# Nanobody mutations against a DUF2283 domain

The target is a DUF2283 domain-containing protein from an unclassified Nitrobacter.

Target sequence: MSEQKKRDRRTVVVIESETLVRPDGRAGIRLLMLDQDTEEAESIVFEVNLQAIARFRQDLAIAEQHILQGRNQTQN

Starting nanobody, numbered sequentially along the chain: QVQLQESGGGLVQPGGSLRLSCAASGSIANIDLLGWYRQPPGKQREWVATISRRGTILYADSVKGRFAISRDNAKNTVYLQMNDLKPEDTAVYYCNAFEGDRNSWGQGTQVTVSS

Folding the sequences together gives this model.
């Protein structure tokens, strides 16, 4: 049907991130978030490896360029 | 388990100002998120503003530019300065703390904006 799996997706606003490091060399990112639908605070920790970090850096750079381009359009 | 108690609500004319206070029973210095929510008459509770332990502040679009959240760790108190109040700001306002993946709530203070 037309109301497909988009209902399972949720959007959160990231309030803060912090790096968590362990003596054994593992690292993770903790996110403090606000869920846009429920308006409730949440946190999550996810472990990262170098491959994931490289992918995140690339995607964040793309997102940044998009956001900056939107500001130029608004100012024009 | 921090206990929260709001104060400062009342009746105010449109365009007026109020300052809400939220006194905590213990230290707020290490609480992850402190915030304000409100429940308008006949509506669900909605988020208003959040301040993080490290000082990051966010506002709902409907109050941005008019409300200011702040905290005083020495007094274990969170504030909400509300300026240019409108009838749609009428609600019970709740203080909230998020720590250890759990929410703590105050009992609420009524704000009524009416001419």
């Amino acid at each position: 049907m037309s109301e497909q799996k988009k209902r399972d997706r949720r959007t959160v606003v990231v309030i803060e991130s912090e790096t968590l490091v362990r003596p054994d060399g593992r690292a993770g990112i903790r996110l403090l978030m606000l869920d846009q639908d429920t308006e409730e605070a949440e946190s999550i920790v996810f472990e990262v490896n170098l491959q994931a970090i490289a992918r995140f850096r690339q995607d964040l750079a793309i997102a940044e360029q998009h956001i900056l381009q939107g500001r130029n359009q608004t100012q024009n | 388990q921090v206990q929260l108690q709001e104060s400062g609500g009342g009746l105010v004319q449109p365009g007026g100002s109020l300052r809400l206070s939220c006194a905590a029973s213990g230290s707020i210095a290490n609480i992850d998120l402190l915030g304000w929510y409100r429940q308008p008459p006949g509506k669900q509770r909605e988020w208003v503003a959040t301040i993080s332990r490290r000082g990051t502040i966010l506002y709902a679009d409907s109050v941005k530019g008019r409300f200011a959240i702040s905290r005083d760790n020495a007094k274990n108190t969170v504030y909400l300065q509300m300026n240019d109040l409108k009838p749609e700001d009428t609600a019970v306002y709740y203080c909230n703390a998020f720590e250890g993946d759990r929410n703590s709530w105050g009992q609420g203070t009524q704000v009524t904006v009416s001419s």

Nothing here rests on a binding experiment: the structures and the effects of every mutation are computed predictions.

## S52L with R54K

What happens if two CDR2 residues change together, S52 from a small polar side chain to a greasy one, and R54 from one positive side chain to another?

The pair is expected to hurt badly, so the starting nanobody stays the working design. There, the binder's S52 hydrogen-bonds to the target's E16 and rests against it, while R54 also lies along E16. With both mutations the model settles on no trustworthy placement, so there are no new contacts to read. L52 cannot hydrogen-bond through its side chain, which may be part of the trouble, but this design cannot separate the two mutations.

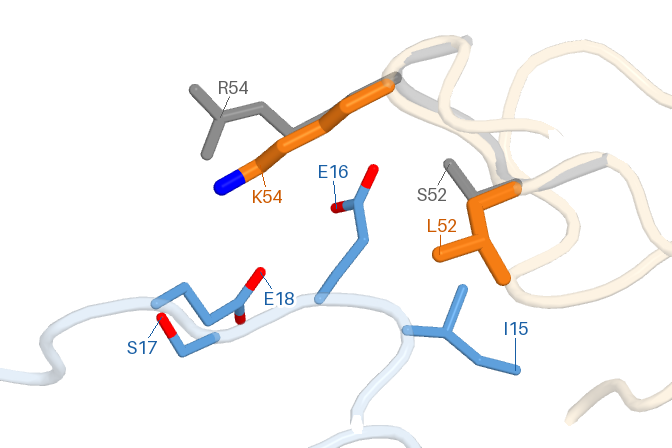
Close-up of S52L and R54K laid onto the earlier design's pose, with the old side chains in gray, the new ones in orange and the target's I15, E16, S17 and E18 in blue. Dashes in these pictures mark polar contacts in a single prediction; the text goes by what most predictions agree on, which may be fewer bonds.

## R53F

Next door in CDR2, what does the binder gain or lose when R53 gives up its positive charge for an aromatic ring?

The mutation is expected to help, and R53F becomes part of the working design. R53 forms a salt bridge with the target's E18, and that goes. In its place F53 lies against the target's E16 and L32. The binder's L33 also reaches L32, while L58 loses its contact with I15. Probably the ring's nonpolar surface suits L32 well enough to repay the lost charge pair.

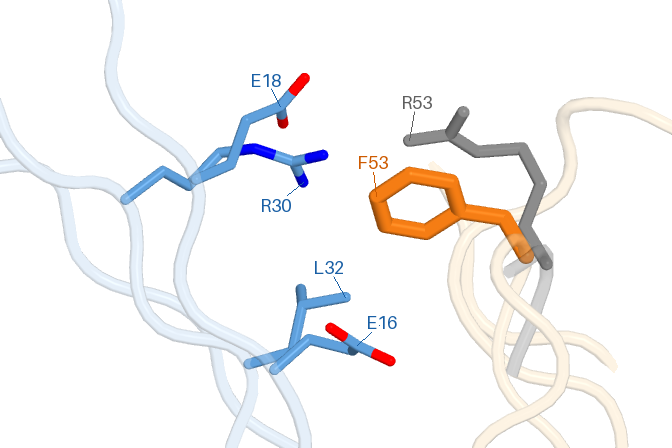
Close-up of R53F with the target's E16, E18, R30 and L32.

## R54P

Can position 54 do without a long, charged side chain? Proline is compact, uncharged and stiffens the backbone.

R54P is expected to hurt badly, and the working design keeps its arginine. In that design R54 is busy: it forms a salt bridge with the target's E16, lies against it, and hydrogen-bonds to the backbone of S17. Proline can offer neither the charge nor the side-chain hydrogen bond, a likely reason for the drop. The model gives P54 no placement worth trusting, so its own contacts stay unknown.

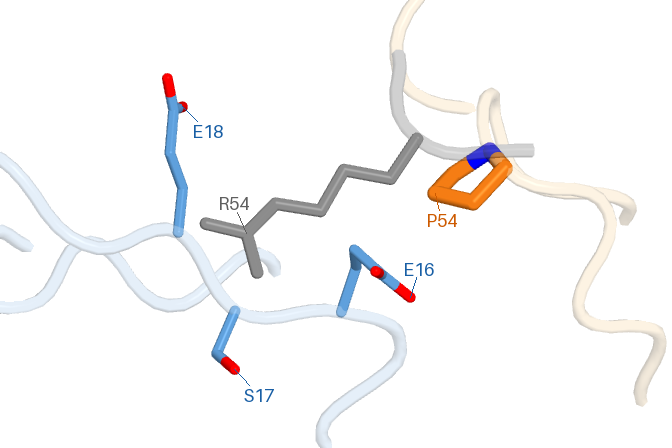
Close-up of R54P with the target's E16, S17 and E18.

## R54K with T56S

What if the charge at 54 stays but its carrier changes, while T56, also in CDR2, sheds a methyl group to become serine?

Together these mutations are expected to help, and both are carried forward. K54 repeats everything R54 does: the salt bridge with the target's E16, the contact along it and the hydrogen bond to the backbone of S17. S56 keeps T56's hydrogen bond to E16 but gives up its contact with I15. Elsewhere, the binder's T50 now touches I15 and F53 reaches E18. The smaller serine may let its neighbors settle closer, though the credit cannot be divided between the two mutations.

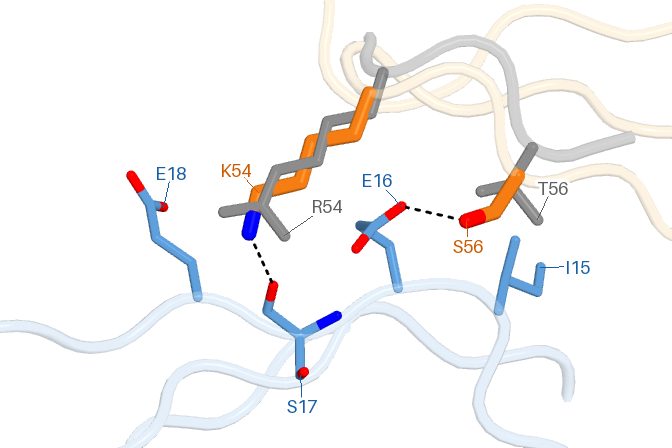
Close-up of R54K and T56S with the target's I15, E16, S17 and E18.

## F53G with S56A

The working design now carries F53, K54 and S56. How much does it depend on side chains at 53 and 56, if the first is cut back to glycine and the second loses its hydroxyl?

A great deal, it seems: the pair is expected to hurt badly, and neither mutation is kept. F53 spans the target's E16, E18 and L32, whereas G53 makes no lasting contact. A56 loses the hydrogen bond to E16 and leans on I15 instead, and T50 lets go of I15. Losing the whole aromatic side chain is a plausible main cause, but S56A may contribute.

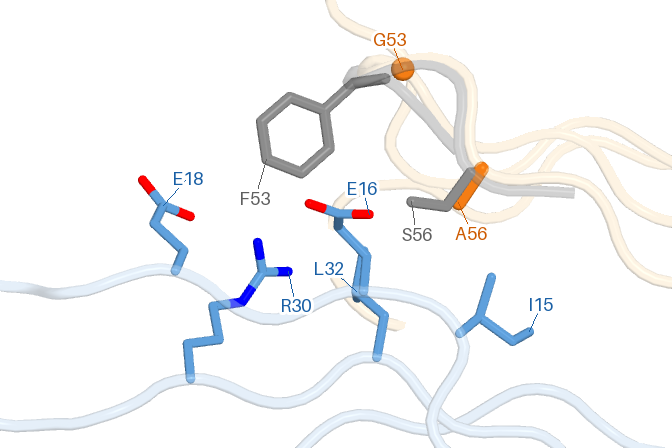
Close-up of F53G and S56A with the target's I15, E16, E18, R30 and L32.

## S52H

Could S52 be replaced by something larger that is still polar, such as histidine?

S52H is expected to hurt badly, and serine stays. In the working design, S52 hydrogen-bonds to the target's E16 and rests against it. The model finds no reliable position for H52. Since histidine can also hydrogen-bond, its bulk is the likelier problem, and this time no second mutation clouds the picture.

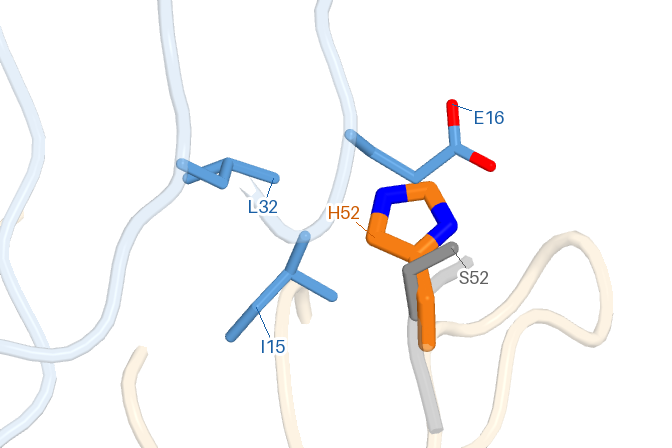
Close-up of S52H with the target's I15, E16 and L32.

## F53R

Now that its neighbors have changed, would position 53 take its original arginine back?

The return is expected to hurt, and F53 remains. R53 does recover its salt bridge with the target's E18, but the contacts F53 makes with E16, E18 and L32 disappear. The binder's K54 also loses its salt bridge with E16. One charge pair apparently doesn't make up for the lost nonpolar cover, which agrees with what R53F showed in the other direction.

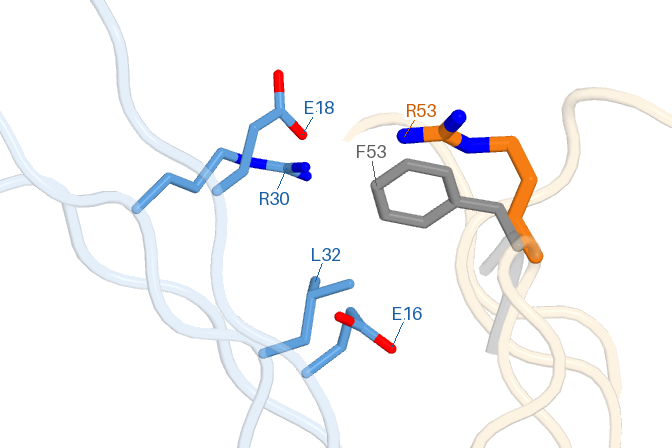
Close-up of F53R with the target's E16, E18, R30 and L32.

## D32E with T50S

In CDR1, D32 can grow by one carbon and keep its negative charge. In CDR2, T50 can shrink to serine. What do the two do together?

They are expected to hurt badly, and the working design is unchanged. E32 keeps D32's salt bridge with the target's R30 and its contact with L32, and even lies along R30. S50 has only a marginal touch on I15, where T50 sat firmly. Farther off, F53 loses E18 and D101 loses its hydrogen bond to S43, while F98 gains a contact with S43. The smaller S50 probably covers I15 less well, but how much of the harm belongs to each mutation is open here.

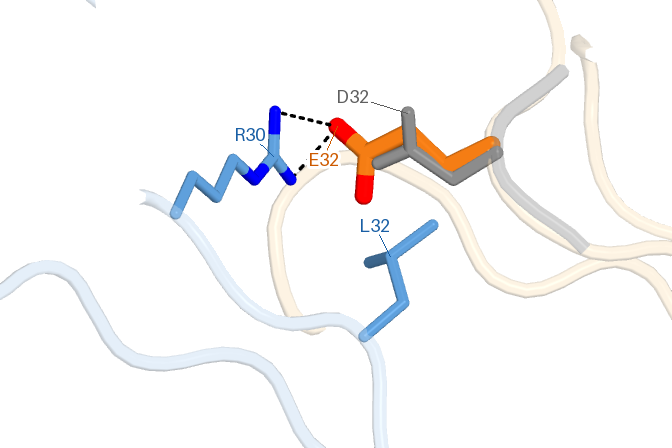
Close-up of D32E with the target's R30 and L32.

## D32I with L58M

What if D32 loses its charge altogether, becoming isoleucine, while L58 in CDR2 changes to the more flexible methionine?

This pair is expected to hurt badly, and both original residues stay. D32 forms a salt bridge with the target's R30 and touches L32; L58 sits against V13. Neither replacement has a dependable modelled position. An isoleucine cannot pair with R30's charge, so D32I is a reasonable suspect, but L58M is never tested apart from it.

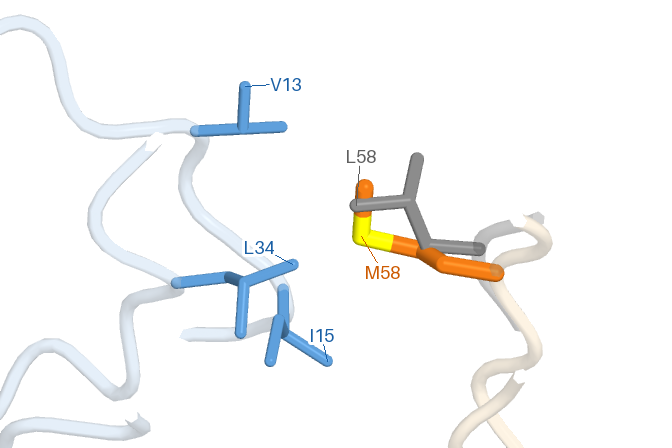
Close-up of L58M with the target's V13, I15 and L34.

## S56R with F98W

Does the interface have room for two larger side chains at once, arginine for S56 in CDR2 and tryptophan for F98 in CDR3?

The combination is expected to hurt badly, and the working design holds. S56 hydrogen-bonds to the target's E16, and F98 rests against A41 and E42. With R56 and W98 the model offers no pose to rely on. Both newcomers are much bulkier than what they replace, so crowding is a fair guess, though it could arise at either position.

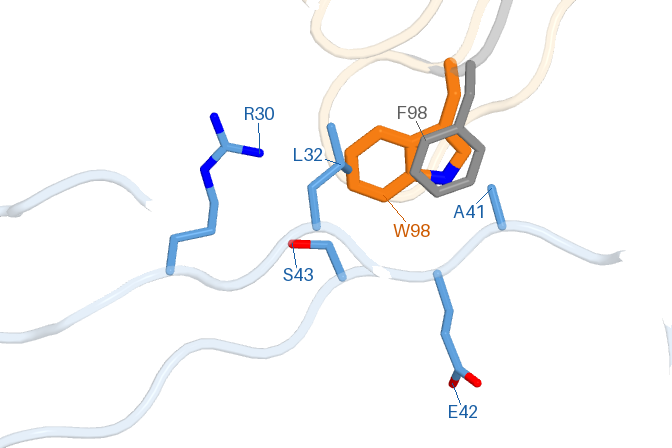
Close-up of F98W with the target's R30, L32, A41, E42 and S43.

## D32E

Take the longer acid by itself, with T50 left alone. Is D32E acceptable now?

It is still expected to hurt, though less severely than when T50S came along, which suggests that T50S adds harm of its own. The working design keeps D32. E32 holds the salt bridge with the target's R30 and the contact with L32, and adds contact along R30. F98 gains S43, but D101 loses its hydrogen bond to S43. That loss may matter; otherwise the contacts give little account of the decline.

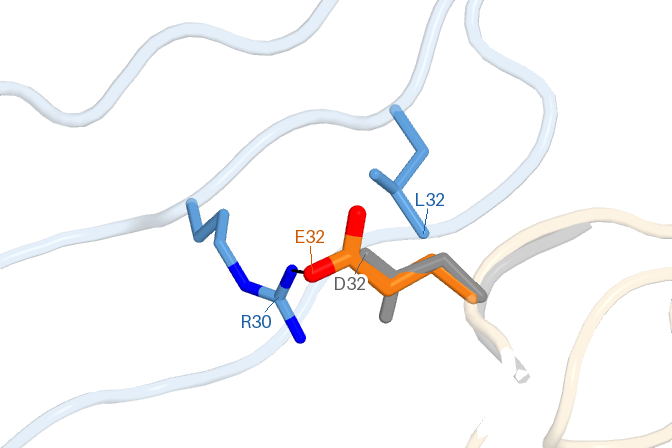
Close-up of D32E with the target's R30 and L32.

## S52P

Position 52 has been offered greasy and bulky side chains. What about proline, which is fairly compact but has no hydroxyl?

S52P is expected to hurt badly, and S52 stays once more. The serine's hydrogen bond to the target's E16 is something proline's side chain cannot make, which probably counts against it. The model has no convincing place for P52, so whether any contact with E16 survives is unknown.

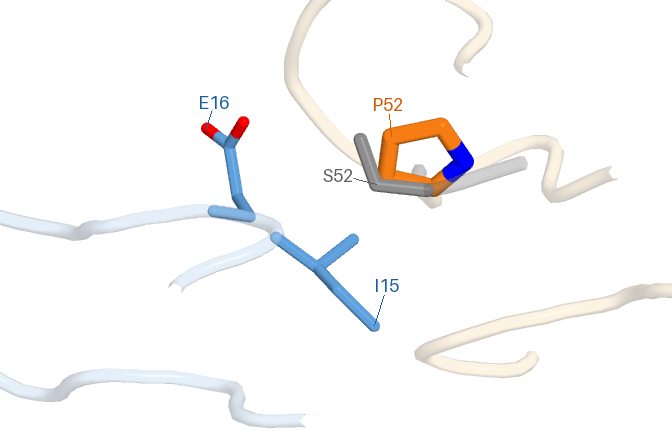
Close-up of S52P with the target's I15 and E16.

## F98L

In CDR3, is it enough for residue 98 to be greasy, or does the aromatic ring matter?

Leucine is expected to hurt, and F98 is retained. Yet L98 touches the same two target residues, A41 and E42, and two hydrogen bonds appear: one from the binder's G100 backbone to S43, another from N103 to the backbone of A41. On paper that looks like a gain, so the contacts don't explain the result. Leucine's smaller surface may simply cover less.

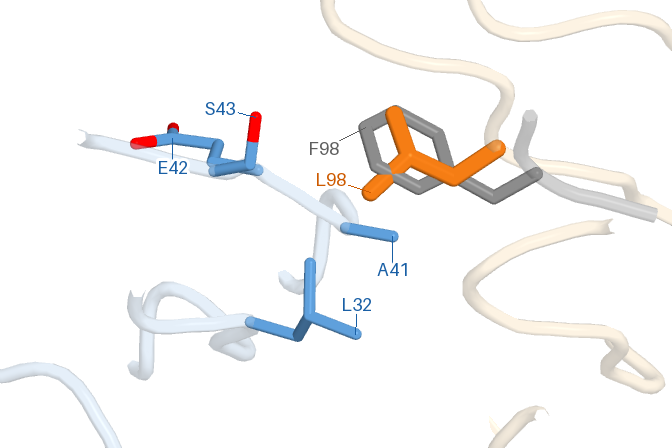
Close-up of F98L with the target's L32, A41, E42 and S43.

## L33M

L33 in CDR1 is nonpolar, and so is methionine, which is longer and more flexible. Does the exchange matter?

L33M is expected to hurt, and the working design keeps L33. Here too the contact list points the other way: M33 keeps L33's contacts with the target's I15 and L32 and adds A41, while the binder's S56 gains I15. Nothing visible is lost. Methionine's extra flexibility might carry a cost, but the contacts cannot show it.

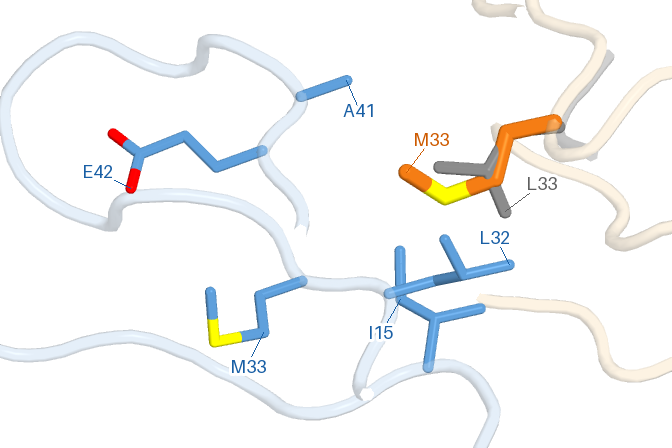
Close-up of L33M in the binder with the target's I15, L32, M33, A41 and E42.

## F53E with K54H

What if a negative charge replaces the ring at 53, while lysine at 54 gives way to histidine, which is shorter and usually mostly uncharged?

The pair is expected to hurt badly, and neither mutation is adopted. F53 covers the target's E16, E18 and L32; E53 holds on to nothing there. H54 keeps a hydrogen bond and contact with E16 but loses K54's salt bridge and its hydrogen bond to the backbone of S17. S56 picks up I15. Placing E53 near two target glutamates probably invites repulsion, though K54H may share the blame.

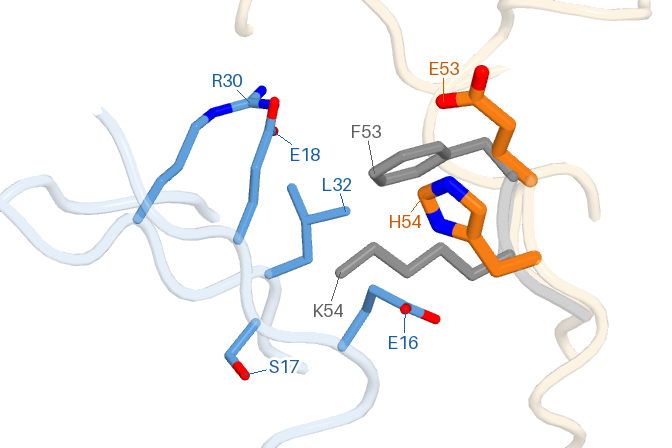
Close-up of F53E and K54H with the target's E16, S17, E18, R30 and L32.

## F98R

The target has acidic residues near position 98. Would a positive charge there do better than an aromatic ring?

F98R is expected to hurt badly, and F98 stays in place. F98 lies against the target's A41 and E42. R98 might in principle pair with E42, but the model gives it no believable position, so no such bond can be claimed. Losing the nonpolar side chain is the likeliest reason.

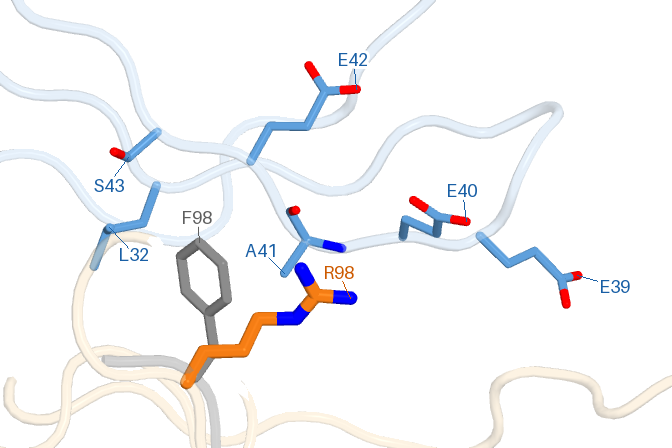
Close-up of F98R laid onto the earlier design's pose, with the target's L32, E39, E40, A41, E42 and S43.

## L33D with F98I

How does the binder cope when L33 becomes acidic in CDR1 while F98 becomes isoleucine, nonpolar but not aromatic, in CDR3?

The two are expected to hurt badly, and the working design stands. L33 sits on the target's I15 and L32, and F98 on A41 and E42; neither replacement has a modelled position to trust. A charged D33 is poorly matched to a nonpolar patch, so it probably does much of the damage, but F98I is not tested separately.

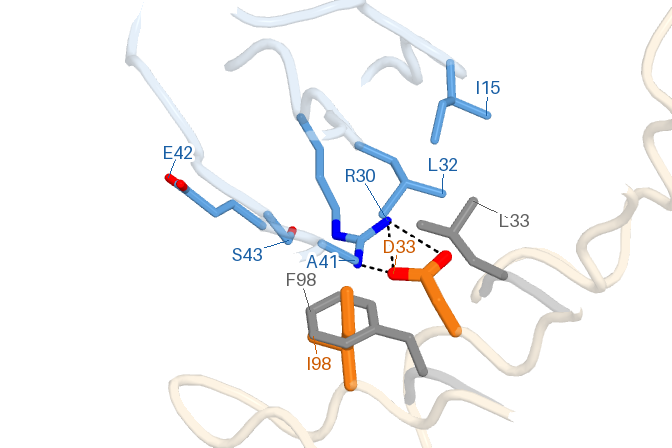
Close-up of L33D and F98I with the target's I15, R30, L32, A41, E42 and S43.

## S52K with S56Y

E16 is acidic, so might a lysine at 52 suit it, with a tyrosine at 56 beside it?

This pair is expected to hurt badly, and both serines remain. Each of them hydrogen-bonds to the target's E16, and S52 also rests against it. No placement of K52 or Y56 is dependable. Opposite charge evidently isn't enough to rescue the pair; both side chains are much larger than serine, and crowding is a likely reason.

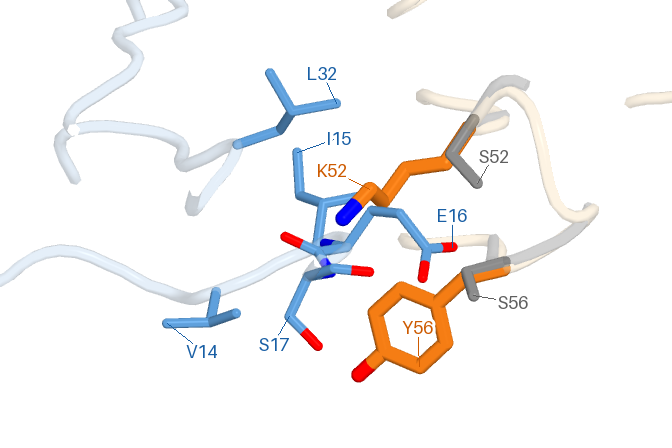
Close-up of S52K and S56Y laid onto the earlier design's pose, with the target's V14, I15, E16, S17 and L32.

## L33Y with S52Y

And if tyrosine enters twice, at L33 in CDR1 and S52 in CDR2?

The double mutation is expected to hurt badly, and the working design is left as it was. L33 covers the target's I15 and L32, while S52 holds E16 by a hydrogen bond and close contact. Neither tyrosine has a trustworthy modelled position. Bulk is again the simplest suspect, above all at 52, though the two changes cannot be told apart.

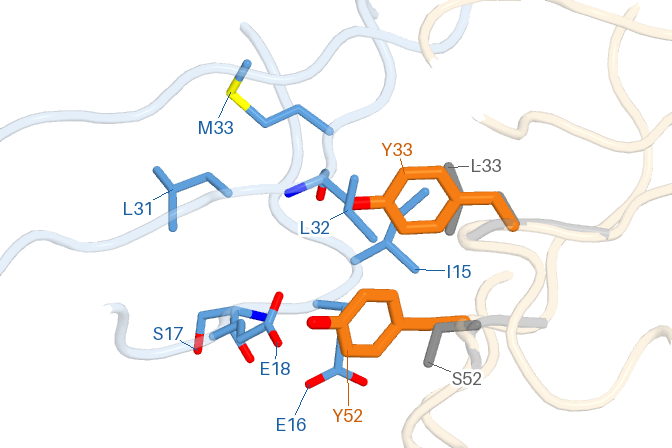
Close-up of L33Y and S52Y laid onto the earlier design's pose, with the target's I15, E16, S17, E18, L31, L32 and M33.

## The design that remains

The best design overall is the starting nanobody with R53F, R54K and T56S. Together these mutations are expected to help by a large margin over the start, and the interface is modelled with moderate confidence.

Final sequence: QVQLQESGGGLVQPGGSLRLSCAASGSIANIDLLGWYRQPPGKQREWVATISFKGSILYADSVKGRFAISRDNAKNTVYLQMNDLKPEDTAVYYCNAFEGDRNSWGQGTQVTVSS

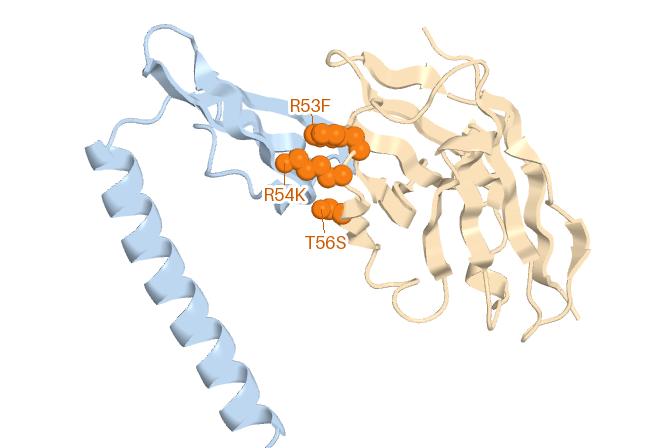
The whole final complex, with the target in pale blue, the binder in pale orange and the side chains that differ from the start as orange spheres.

## What this target wants from a binder

The predictions favor a CDR2 that meets the target's acidic strand with several different side chains. At 52 they favor a small hydroxyl: histidine and proline each fail alone, and leucine, lysine and tyrosine fail in pairs. At 53 they favor a broad aromatic ring over E16, E18 and L32. Arginine does worse there despite its salt bridge, and glycine and glutamate appear only in pairs that do badly.

At 54 a long, positive side chain looks best, able to reach both E16 and the backbone of S17. Proline is a poor substitute, and histidine is doubtful. Serine at 56 keeps a hydrogen bond to E16, but every change there came with another, so its own worth is uncertain. The same caution covers T50 and L58, which touch I15 and V13.

In CDR1, the predictions favor a short acid at 32 facing R30, since even glutamate costs something. They favor leucine at 33 over I15 and L32, with methionine a step down. In CDR3, phenylalanine at 98 suits A41 and E42 better than leucine or arginine does. Tryptophan fares badly only alongside S56R, so its own effect is unknown.

Y37, W47 and D101 are never changed. They hold the target's E39, L34 and S43 in the model, which is a reason to leave them alone, not proof that they are needed.

What to avoid, then, is bulk at 52, lost charge at 54, and trading the nonpolar cover at 53 or 98 for charge. A longer contact list is no guarantee either: F98L and L33M both add contacts and are still expected to hurt.